# Mutating an antibody against a Bacillus helix-turn-helix protein

A lysine, long, flexible and tipped with positive charge, stood on a helix with an arginine beside it and a tyrosine one turn away. It belonged to the target, a helix-turn-helix domain-containing protein from Bacillus. The binder was an antibody Fv, made of heavy and light variable domains.

Target sequence: MRIALKKDSVLKEMELRGWSNYDLAKRMEVSPPTVYRVFNGDRQPGNSFIAQLLKAFNSQDFCKFFIFVDVLPKGNGEEVYHESIISSE

Starting design: VH: QVQLQQSRAELARPGASVKMSCKASGYTFTKYDIQWVKQRPGQALEWIGYIDPKDGFKKNNQKFKDKATLTADKSSSTAYMQLSSLTSDDSAVYYCARGHYVMDYWGQGTTLTVSS VL: DIVLTQSPAILSVTPGDSVSLSCRASQSIDDDLHWYQQRSHESPRLLITYANKLASGIPSRFSGNGSGTDFTLNINSVETEDFGMYFCQQSSIKRFTFGGGTKLEIK

Folding the sequences together gives this model.
């Protein structure tokens, strides 16, 4: 099981604040490419990314922005991700 | 013709404060952060902090949090840095630069000399 | 803090030589590495962004490569105006840091 970003929830929160991706990166104290890689699925959010995102939104609501997902192997050895039916509040 | 024009050289006594300026022209002042960088003679560059003129959001290098205060005035397109409680270690050239994470245009520098 | 180590500290060359300057990061910084030139008594000038993207107005004899921890600035056929200091800078984390610099001097 791993953690995935709820991209649409993050984008909605950014829209409410008038933030571009650049503004989010600045508030998270990370580079803009780091934000883009997680948004595009090219990088999984690590512990520091999670903490920095919650700090940037001044939020303790992990479940608003992140979800636990199951990691299942594909039949040819590739990994396939499915949304877990168990989510934290 | 983006330009950052910095204030003139400063001579100060230990314990004093100075406020130097960085006037921007040739672009929309509120679209880019202003970065501040210190360079002692013959040494590497050291990042002080930045300010976003759009909304006043700013961040200092922890080393400078009690040393440098960053402000910006949108109406004059000017950023300011105040250095307080000066010591000889504060003698350096101070640059302002435009950019969010990359500094694409630099001011000419303001030399500060702190002597007893 | 992320430490950037530049080598060599001094590089003596003849105009027309091609050279490589090294910048090594103490941890992975992906491609968040930028290069600046500083001639004597001048402000820094941006050369390369994000490891390999040439900044506006910079001659094509300058190029950059690398990712992760090891980065290189290349100057193909050094010209007399290229002598001076070269600094790398990381933007991977909020607290930006610079390398100690490489002095490119005439042999």

The structures and binding outcomes described here were all predictions, with no laboratory measurements behind them. Binder residues carry H: or L: for the heavy or light chain, and target residues have no prefix. Numbering is sequential along each chain. Each trial was built on and compared with the working design, the best one so far.

## Trial 1: L:D32L

L:D32L replaced an aspartate in the CDR-L1 loop with a hydrophobic leucine. The starting design could not be placed reliably on the target, so the partners of L:Asp32 were unknown. The mutation was predicted to be deleterious and was dropped. The variant's placement was also uncertain, leaving no contacts to explain the result.

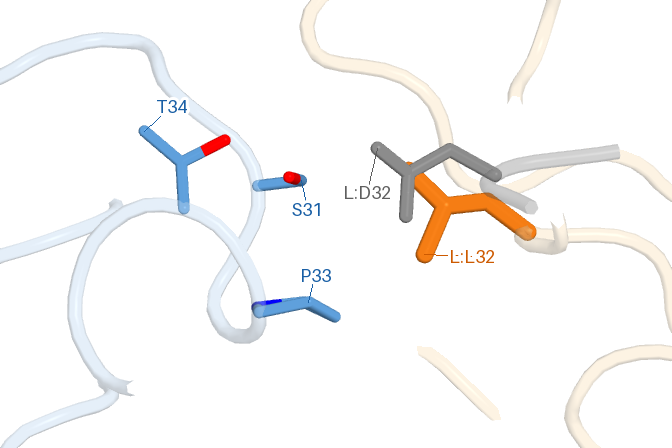
L:D32L near target Ser31, Pro33 and Thr34, with the old side chain gray, the new one orange and target residues blue. Throughout, dashed lines are the polar contacts of just the one model drawn; a bond that most other predictions lack is treated as absent in the text.

## Trial 2: H:F57K and L:Y50T

H:F57K in CDR-H2 and L:Y50T in CDR-L2 exchanged two aromatic residues, neither with known contacts, for lysine and threonine. The predicted effect was negative. No dependable binding mode emerged. Losing broad rings may have removed useful packing surface, but the two mutations could not be judged separately.

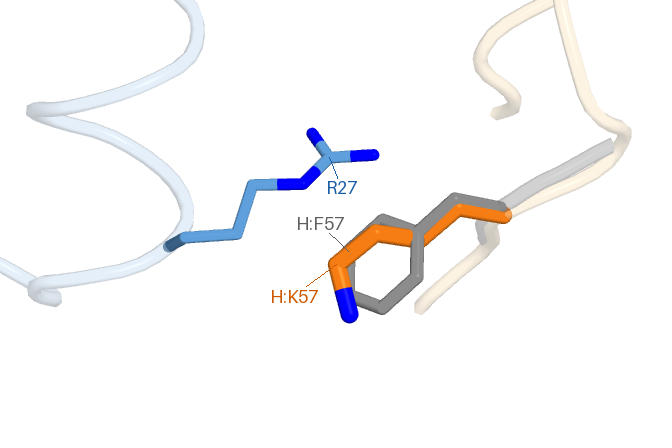
H:F57K near target Arg27, with the old binder superimposed on the new pose.

## Trial 3: H:F57E and L:D30K

H:F57E put an acid in place of the phenylalanine, while L:D30K reversed a charge in CDR-L1. Neither original residue had an established partner. Together they were predicted to be deleterious. The complex remained ill defined, and either change could have been responsible.

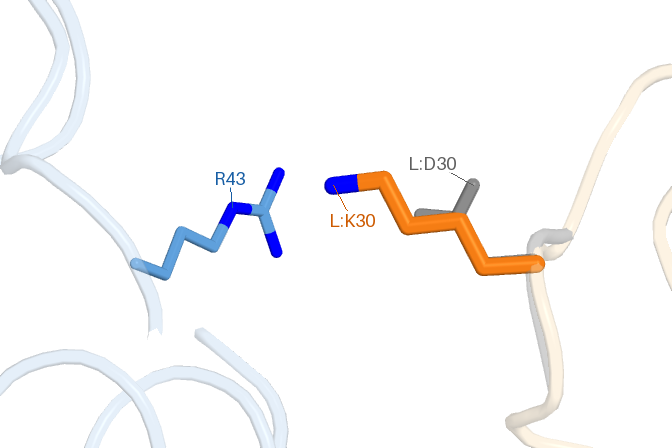
L:D30K near target Arg43, with the old binder superimposed on the new pose.

## Trial 4: H:F57D

H:F57D changed only H:Phe57, whose contacts were still unknown, to a short, charged aspartate. Its predicted effect was negative. Although the variant offered no trustworthy contacts, the result suggested that this position preferred a larger or more hydrophobic side chain.

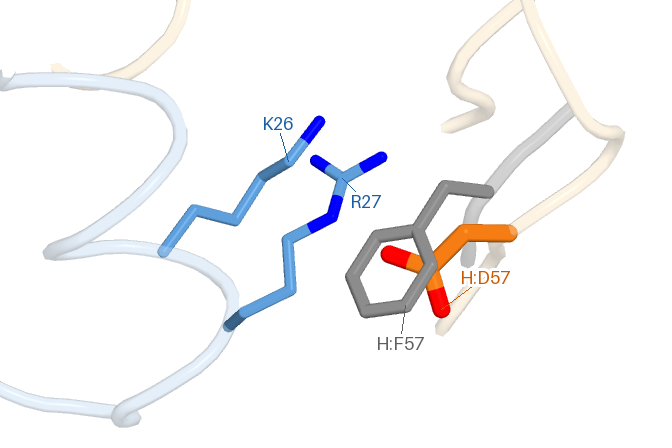
H:F57D beside target Lys26 and Arg27.

## Trial 5: L:D30W

L:D30W swapped L:Asp30, also without assigned contacts, for a bulky tryptophan. This was predicted to be deleterious, so the starting sequence remained the working design. Without a reliable structure, the cost of losing the charge could not be told from that of adding bulk.

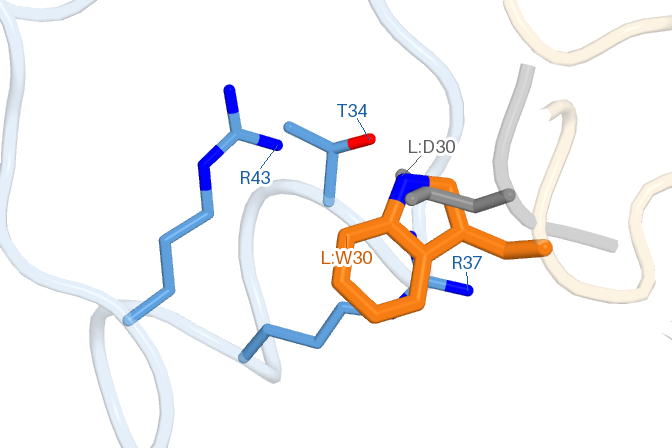
L:D30W with target Thr34, Arg37 and Arg43.

## Trial 6: H:K59M and L:K94F

H:K59M in CDR-H2 and L:K94F in CDR-L3 replaced two lysines of unknown role with hydrophobic residues. The pair was predicted to be beneficial and entered the working design.

The antibody now took a defined position, with H:Met59 and L:Phe94 both resting against Glu29 in a target loop. Even a charged residue such as glutamate has a hydrocarbon stem, which may have offered them a packing surface. This trial alone could not divide the credit.

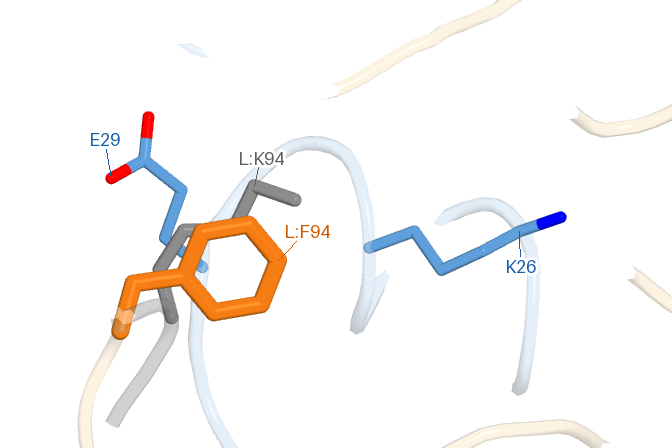
L:K94F beside target Lys26 and Glu29.

## Trial 7: L:I93L

L:I93L moved the branch point of a CDR-L3 side chain that had no persistent contact with the target. The predicted effect was negative, and isoleucine stayed. The variant could no longer be placed with confidence. Direct contacts did not explain this, though isoleucine's branching near the backbone may have helped shape the loop.

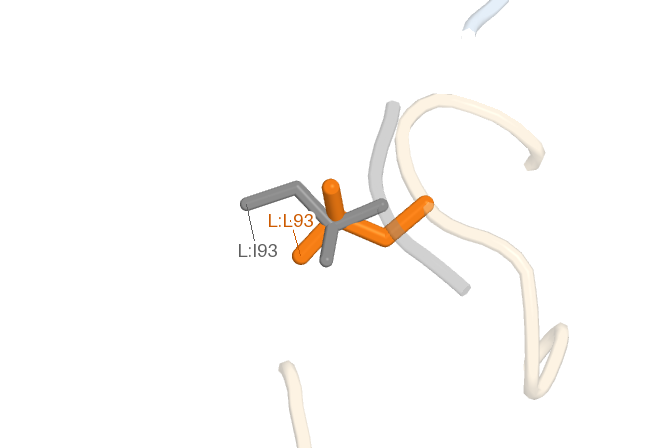
L:I93L, with no target residue near enough to be drawn.

## Trial 8: H:D33K and H:Y50E

H:D33K in CDR-H1 and H:Y50E in CDR-H2 altered two residues that lay against target Lys26, with H:Asp33 also forming a salt bridge to it. The combination was predicted to be strongly deleterious and was discarded. The defined binding mode disappeared. Putting a positive charge beside Lys26 and removing the ring next to it were both plausible causes.

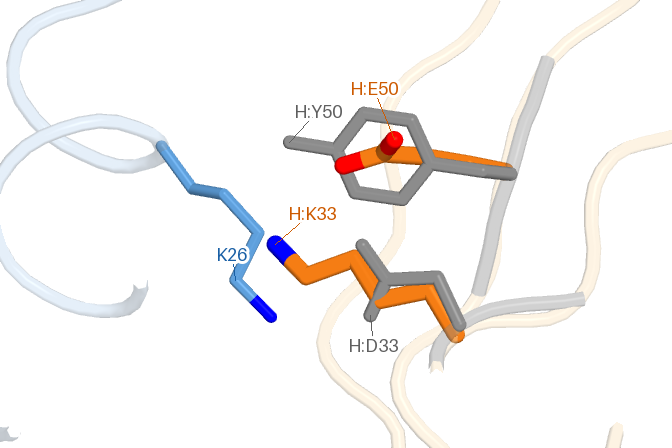
H:D33K and H:Y50E around target Lys26, with the variant superimposed on the earlier pose.

## Trial 9: H:H100I

H:H100I replaced a CDR-H3 histidine that leaned against target Tyr22. A strongly negative effect was predicted, so histidine was retained. The variant had no reliable placement. A flat, polar ring probably suited the tyrosine's surroundings better than a branched aliphatic side chain did.

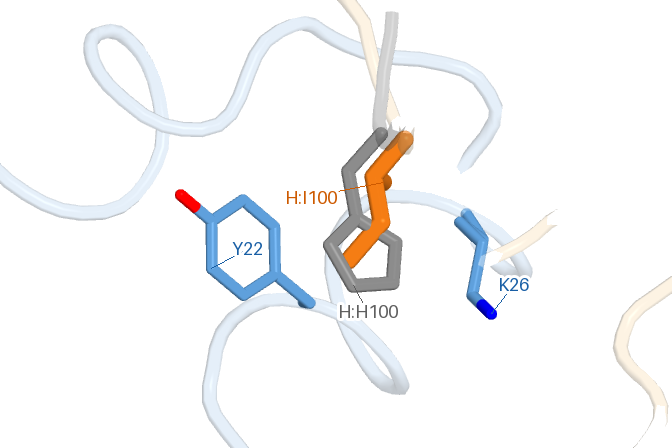
H:H100I near target Tyr22 and Lys26, with the variant superimposed on the earlier pose.

## Trial 10: H:D55A

H:D55A trimmed a CDR-H2 aspartate that formed a salt bridge with target Arg27 while sitting near the like charge of Asp23. The mutation was predicted to be strongly deleterious and was not kept. The antibody's position became uncertain. Alanine removed all side-chain hydrogen bonding along with the charge, so the cost may have reflected lost polarity or altered loop shape as well as the missing salt bridge.

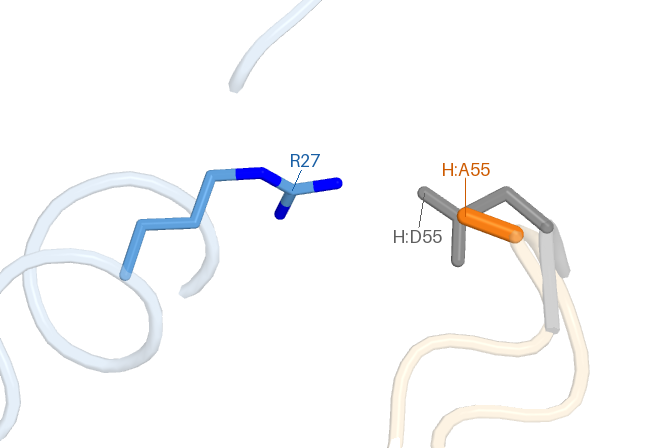
H:D55A beside target Arg27.

## Trial 11: H:M59K

H:M59K restored the original lysine where methionine had been touching target Glu29. The predicted effect was positive, and the reversion was carried forward.

H:Lys59 kept the packing and added a salt bridge to Glu29, probably gaining by offering both a long hydrocarbon stem and a complementary charge. The working design now differed from the start only by L:K94F, which identified that mutation as the useful half of trial 6.

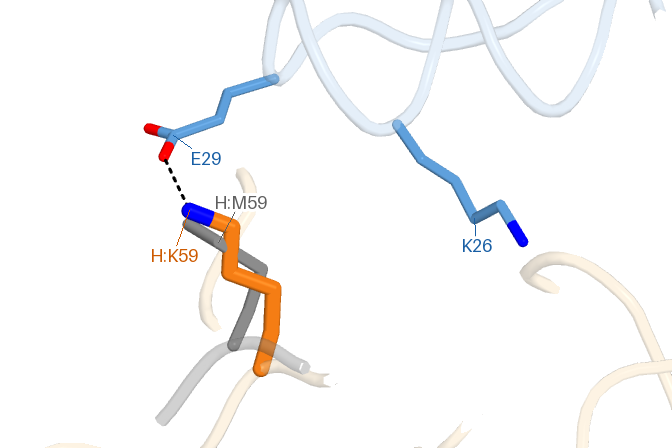
H:M59K with target Lys26 and Glu29.

## Trial 12: L:D32P

L:D32P introduced proline where L:Asp32 had hydrogen-bonded to target Ser31. It was predicted to be strongly deleterious, and the aspartate stayed. No dependable complex remained. Proline may have distorted the loop, but like leucine in trial 1 it also lacked a polar side chain, suggesting that the hydrogen bond mattered.

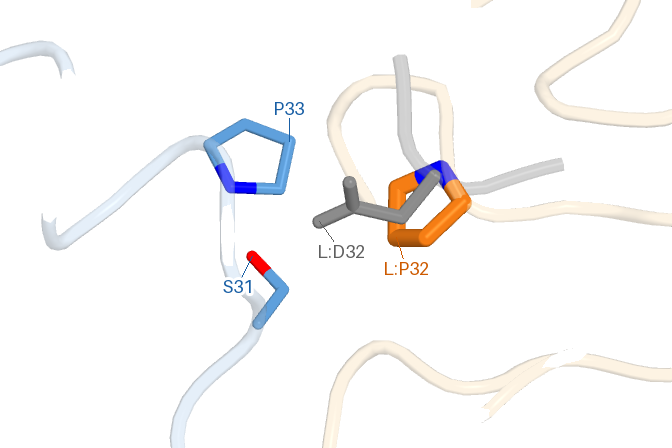
L:D32P near target Ser31 and Pro33.

## Trial 13: H:F57L and L:Y50W

H:F57L shrank a residue lying against target Lys26 and Arg27, while L:Y50W enlarged a ring resting on Pro33. Their predicted effect was strongly negative, and neither was adopted.

H:Leu57 touched only Arg27, and L:Trp50 reached both Pro32 and Pro33. Elsewhere, H:Asp52 gained a salt bridge to Arg27 and L:Phe94 met Lys26, but H:Lys54 came near the like-charged Arg27. Packing was lost between H:Lys59 and Glu29, and between H:Tyr101 and Lys26. The interface seemed to have shifted at a cost that its new contacts could not repay.

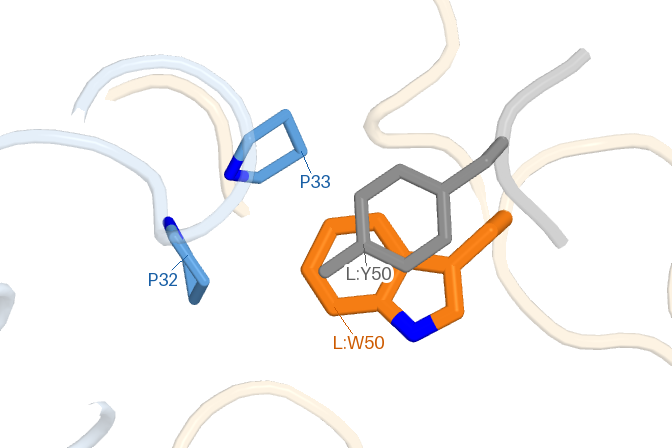
L:Y50W beside target Pro32 and Pro33.

## Trial 14: H:G99D

H:G99D added an acidic side chain at a CDR-H3 glycine that had no lasting target contact. The mutation was predicted to be beneficial and joined the working design.

H:Asp99 only grazed target Tyr22. However, H:Tyr101 traded hydrogen bonds to the backbone of Ala25 and Lys26 for one to Tyr36, and L:Ser92 gained a backbone-to-backbone hydrogen bond with Ser31. H:Phe57 lost its contact with Lys26. The benefit was probably indirect, perhaps because replacing a flexible glycine settled the loop differently.

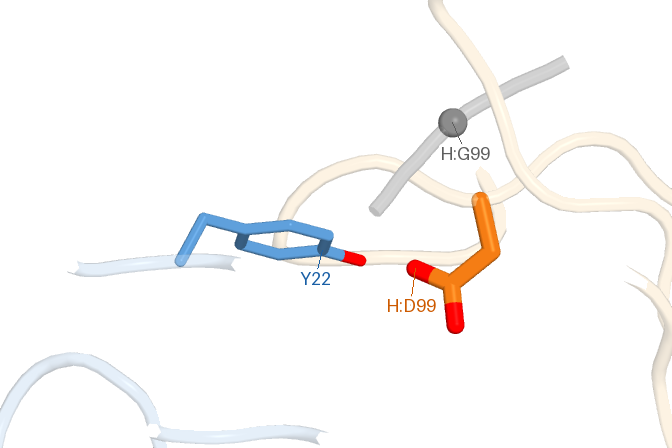
H:G99D near target Tyr22.

## Trial 15: L:S91E

L:S91E placed glutamate at a CDR-L3 serine that just brushed target Ser31. The predicted effect was negative, so serine remained.

L:Glu91 found no consistent partner. L:Phe94 gained contacts with Tyr22 and Pro32, but the salt bridges from L:Asp30 to Arg43 and L:Asp31 to Arg37 were lost, as was the hydrogen bond from H:Asp33 to Tyr22. H:Lys54 also approached Arg27. Accommodating a longer, charged residue apparently disturbed polar pairings on both chains.

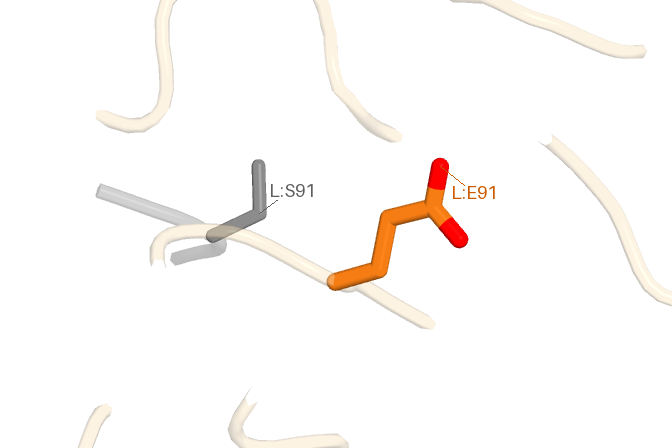
L:S91E, with no target residue close enough to appear.

## Trial 16: H:D55T and H:F57L

H:D55T and H:F57L changed two partners of target Arg27, the first a salt bridge and the second a packing contact. The pair was predicted to be neutral, leaving the working design unchanged.

H:Thr55 made no stable contact, H:Leu57 lay against Lys26 and Arg27, and H:Lys54 lost its salt bridge to Asp23. The charge at H:55 was thus dispensable in this setting. Threonine may have preserved a polar or structural role that alanine could not, although the surrounding sequence had also changed since trial 10.

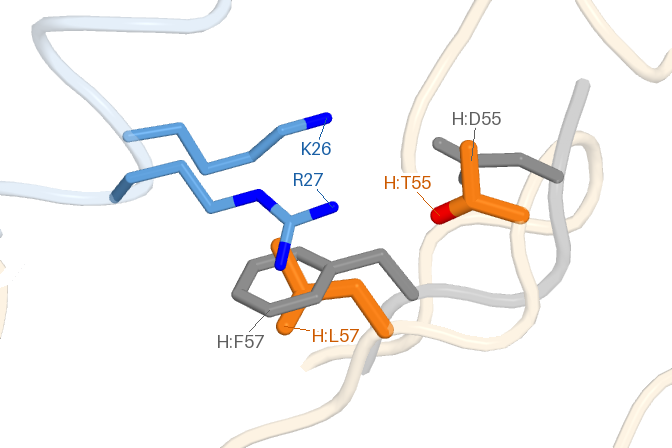
H:D55T and H:F57L with target Lys26 and Arg27.

## Trial 17: H:F57L

H:F57L alone replaced the ring resting on target Arg27. Its predicted effect was neutral, and phenylalanine was kept. Leucine touched both Lys26 and Arg27, suggesting that hydrophobic bulk sufficed without aromaticity. This pointed toward L:Y50W as the liability in trial 13, though that trial had used an earlier working design.

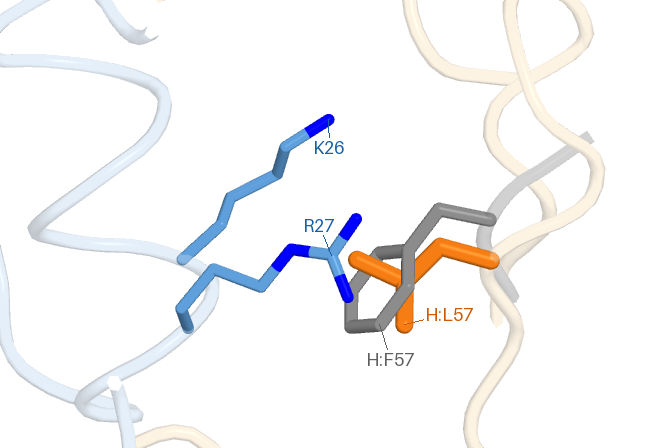
H:F57L beside target Lys26 and Arg27.

## Trial 18: H:D33E

H:D33E added one methylene to the aspartate that hydrogen-bonded to target Tyr22 and held Lys26 through packing and a salt bridge. The mutation was predicted to be deleterious and was dropped. H:Glu33 kept all those interactions and added packing against Tyr22, so the contacts did not explain the loss. The longer side chain may have been strained or costlier to immobilize.

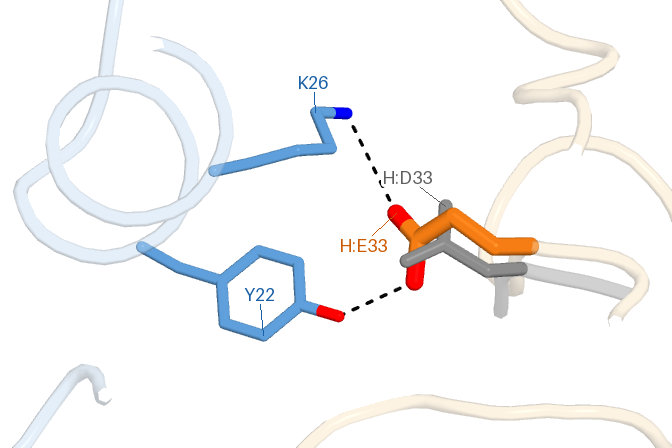
H:D33E with target Tyr22 and Lys26.

## The final design

The best design carried L:K94F and H:G99D. It was predicted to bind far better than the start, with moderate confidence in the modelled interface.

Final design: VH: QVQLQQSRAELARPGASVKMSCKASGYTFTKYDIQWVKQRPGQALEWIGYIDPKDGFKKNNQKFKDKATLTADKSSSTAYMQLSSLTSDDSAVYYCARDHYVMDYWGQGTTLTVSS VL: DIVLTQSPAILSVTPGDSVSLSCRASQSIDDDLHWYQQRSHESPRLLITYANKLASGIPSRFSGNGSGTDFTLNINSVETEDFGMYFCQQSSIFRFTFGGGTKLEIK

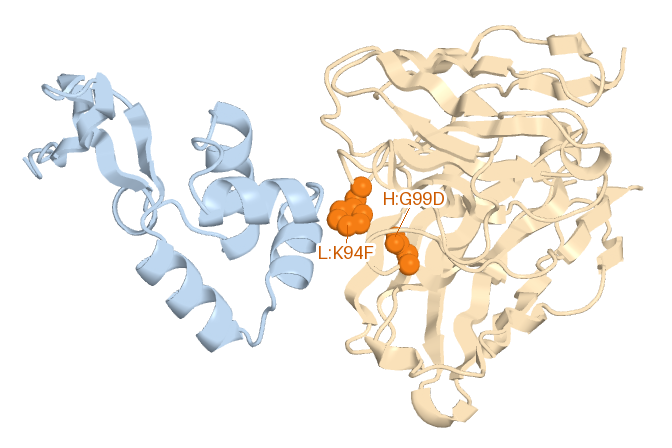
The whole final complex, with the target pale blue, the binder pale orange and the side chains from L:K94F and H:G99D as orange spheres.

## What this target wants from a binder

The predictions favored surrounding target Lys26 with short acids, H:Asp33 and H:Asp52, and aromatic rings, H:Tyr50 and L:Phe94. Nearby Glu29 was served by L:Phe94 and the positive charge of H:Lys59. Target Tyr22 lay against the rings of H:His100 and H:Tyr101, with aspartate preferred over glycine at H:99. Beside Arg27, either phenylalanine or leucine suited H:57, and H:55 accepted aspartate or, alongside that leucine, threonine.

On the light chain, the favored design paired L:Asp30 with target Arg37 and Arg43, and L:Asp31 with Arg37. L:Asp32 and the backbone of L:Ser92 hydrogen-bonded to Ser31, while L:Tyr50 covered Pro33.

The predictions argued against nonpolar replacements for the aspartates at L:30, L:32 and H:55, against acids at H:57 or L:91, and against isoleucine at H:100. Tryptophan at L:50 was probably also unfavorable. Even conservative changes at H:33 and L:93 carried a predicted cost, so side-chain length and shape appeared to matter along with charge.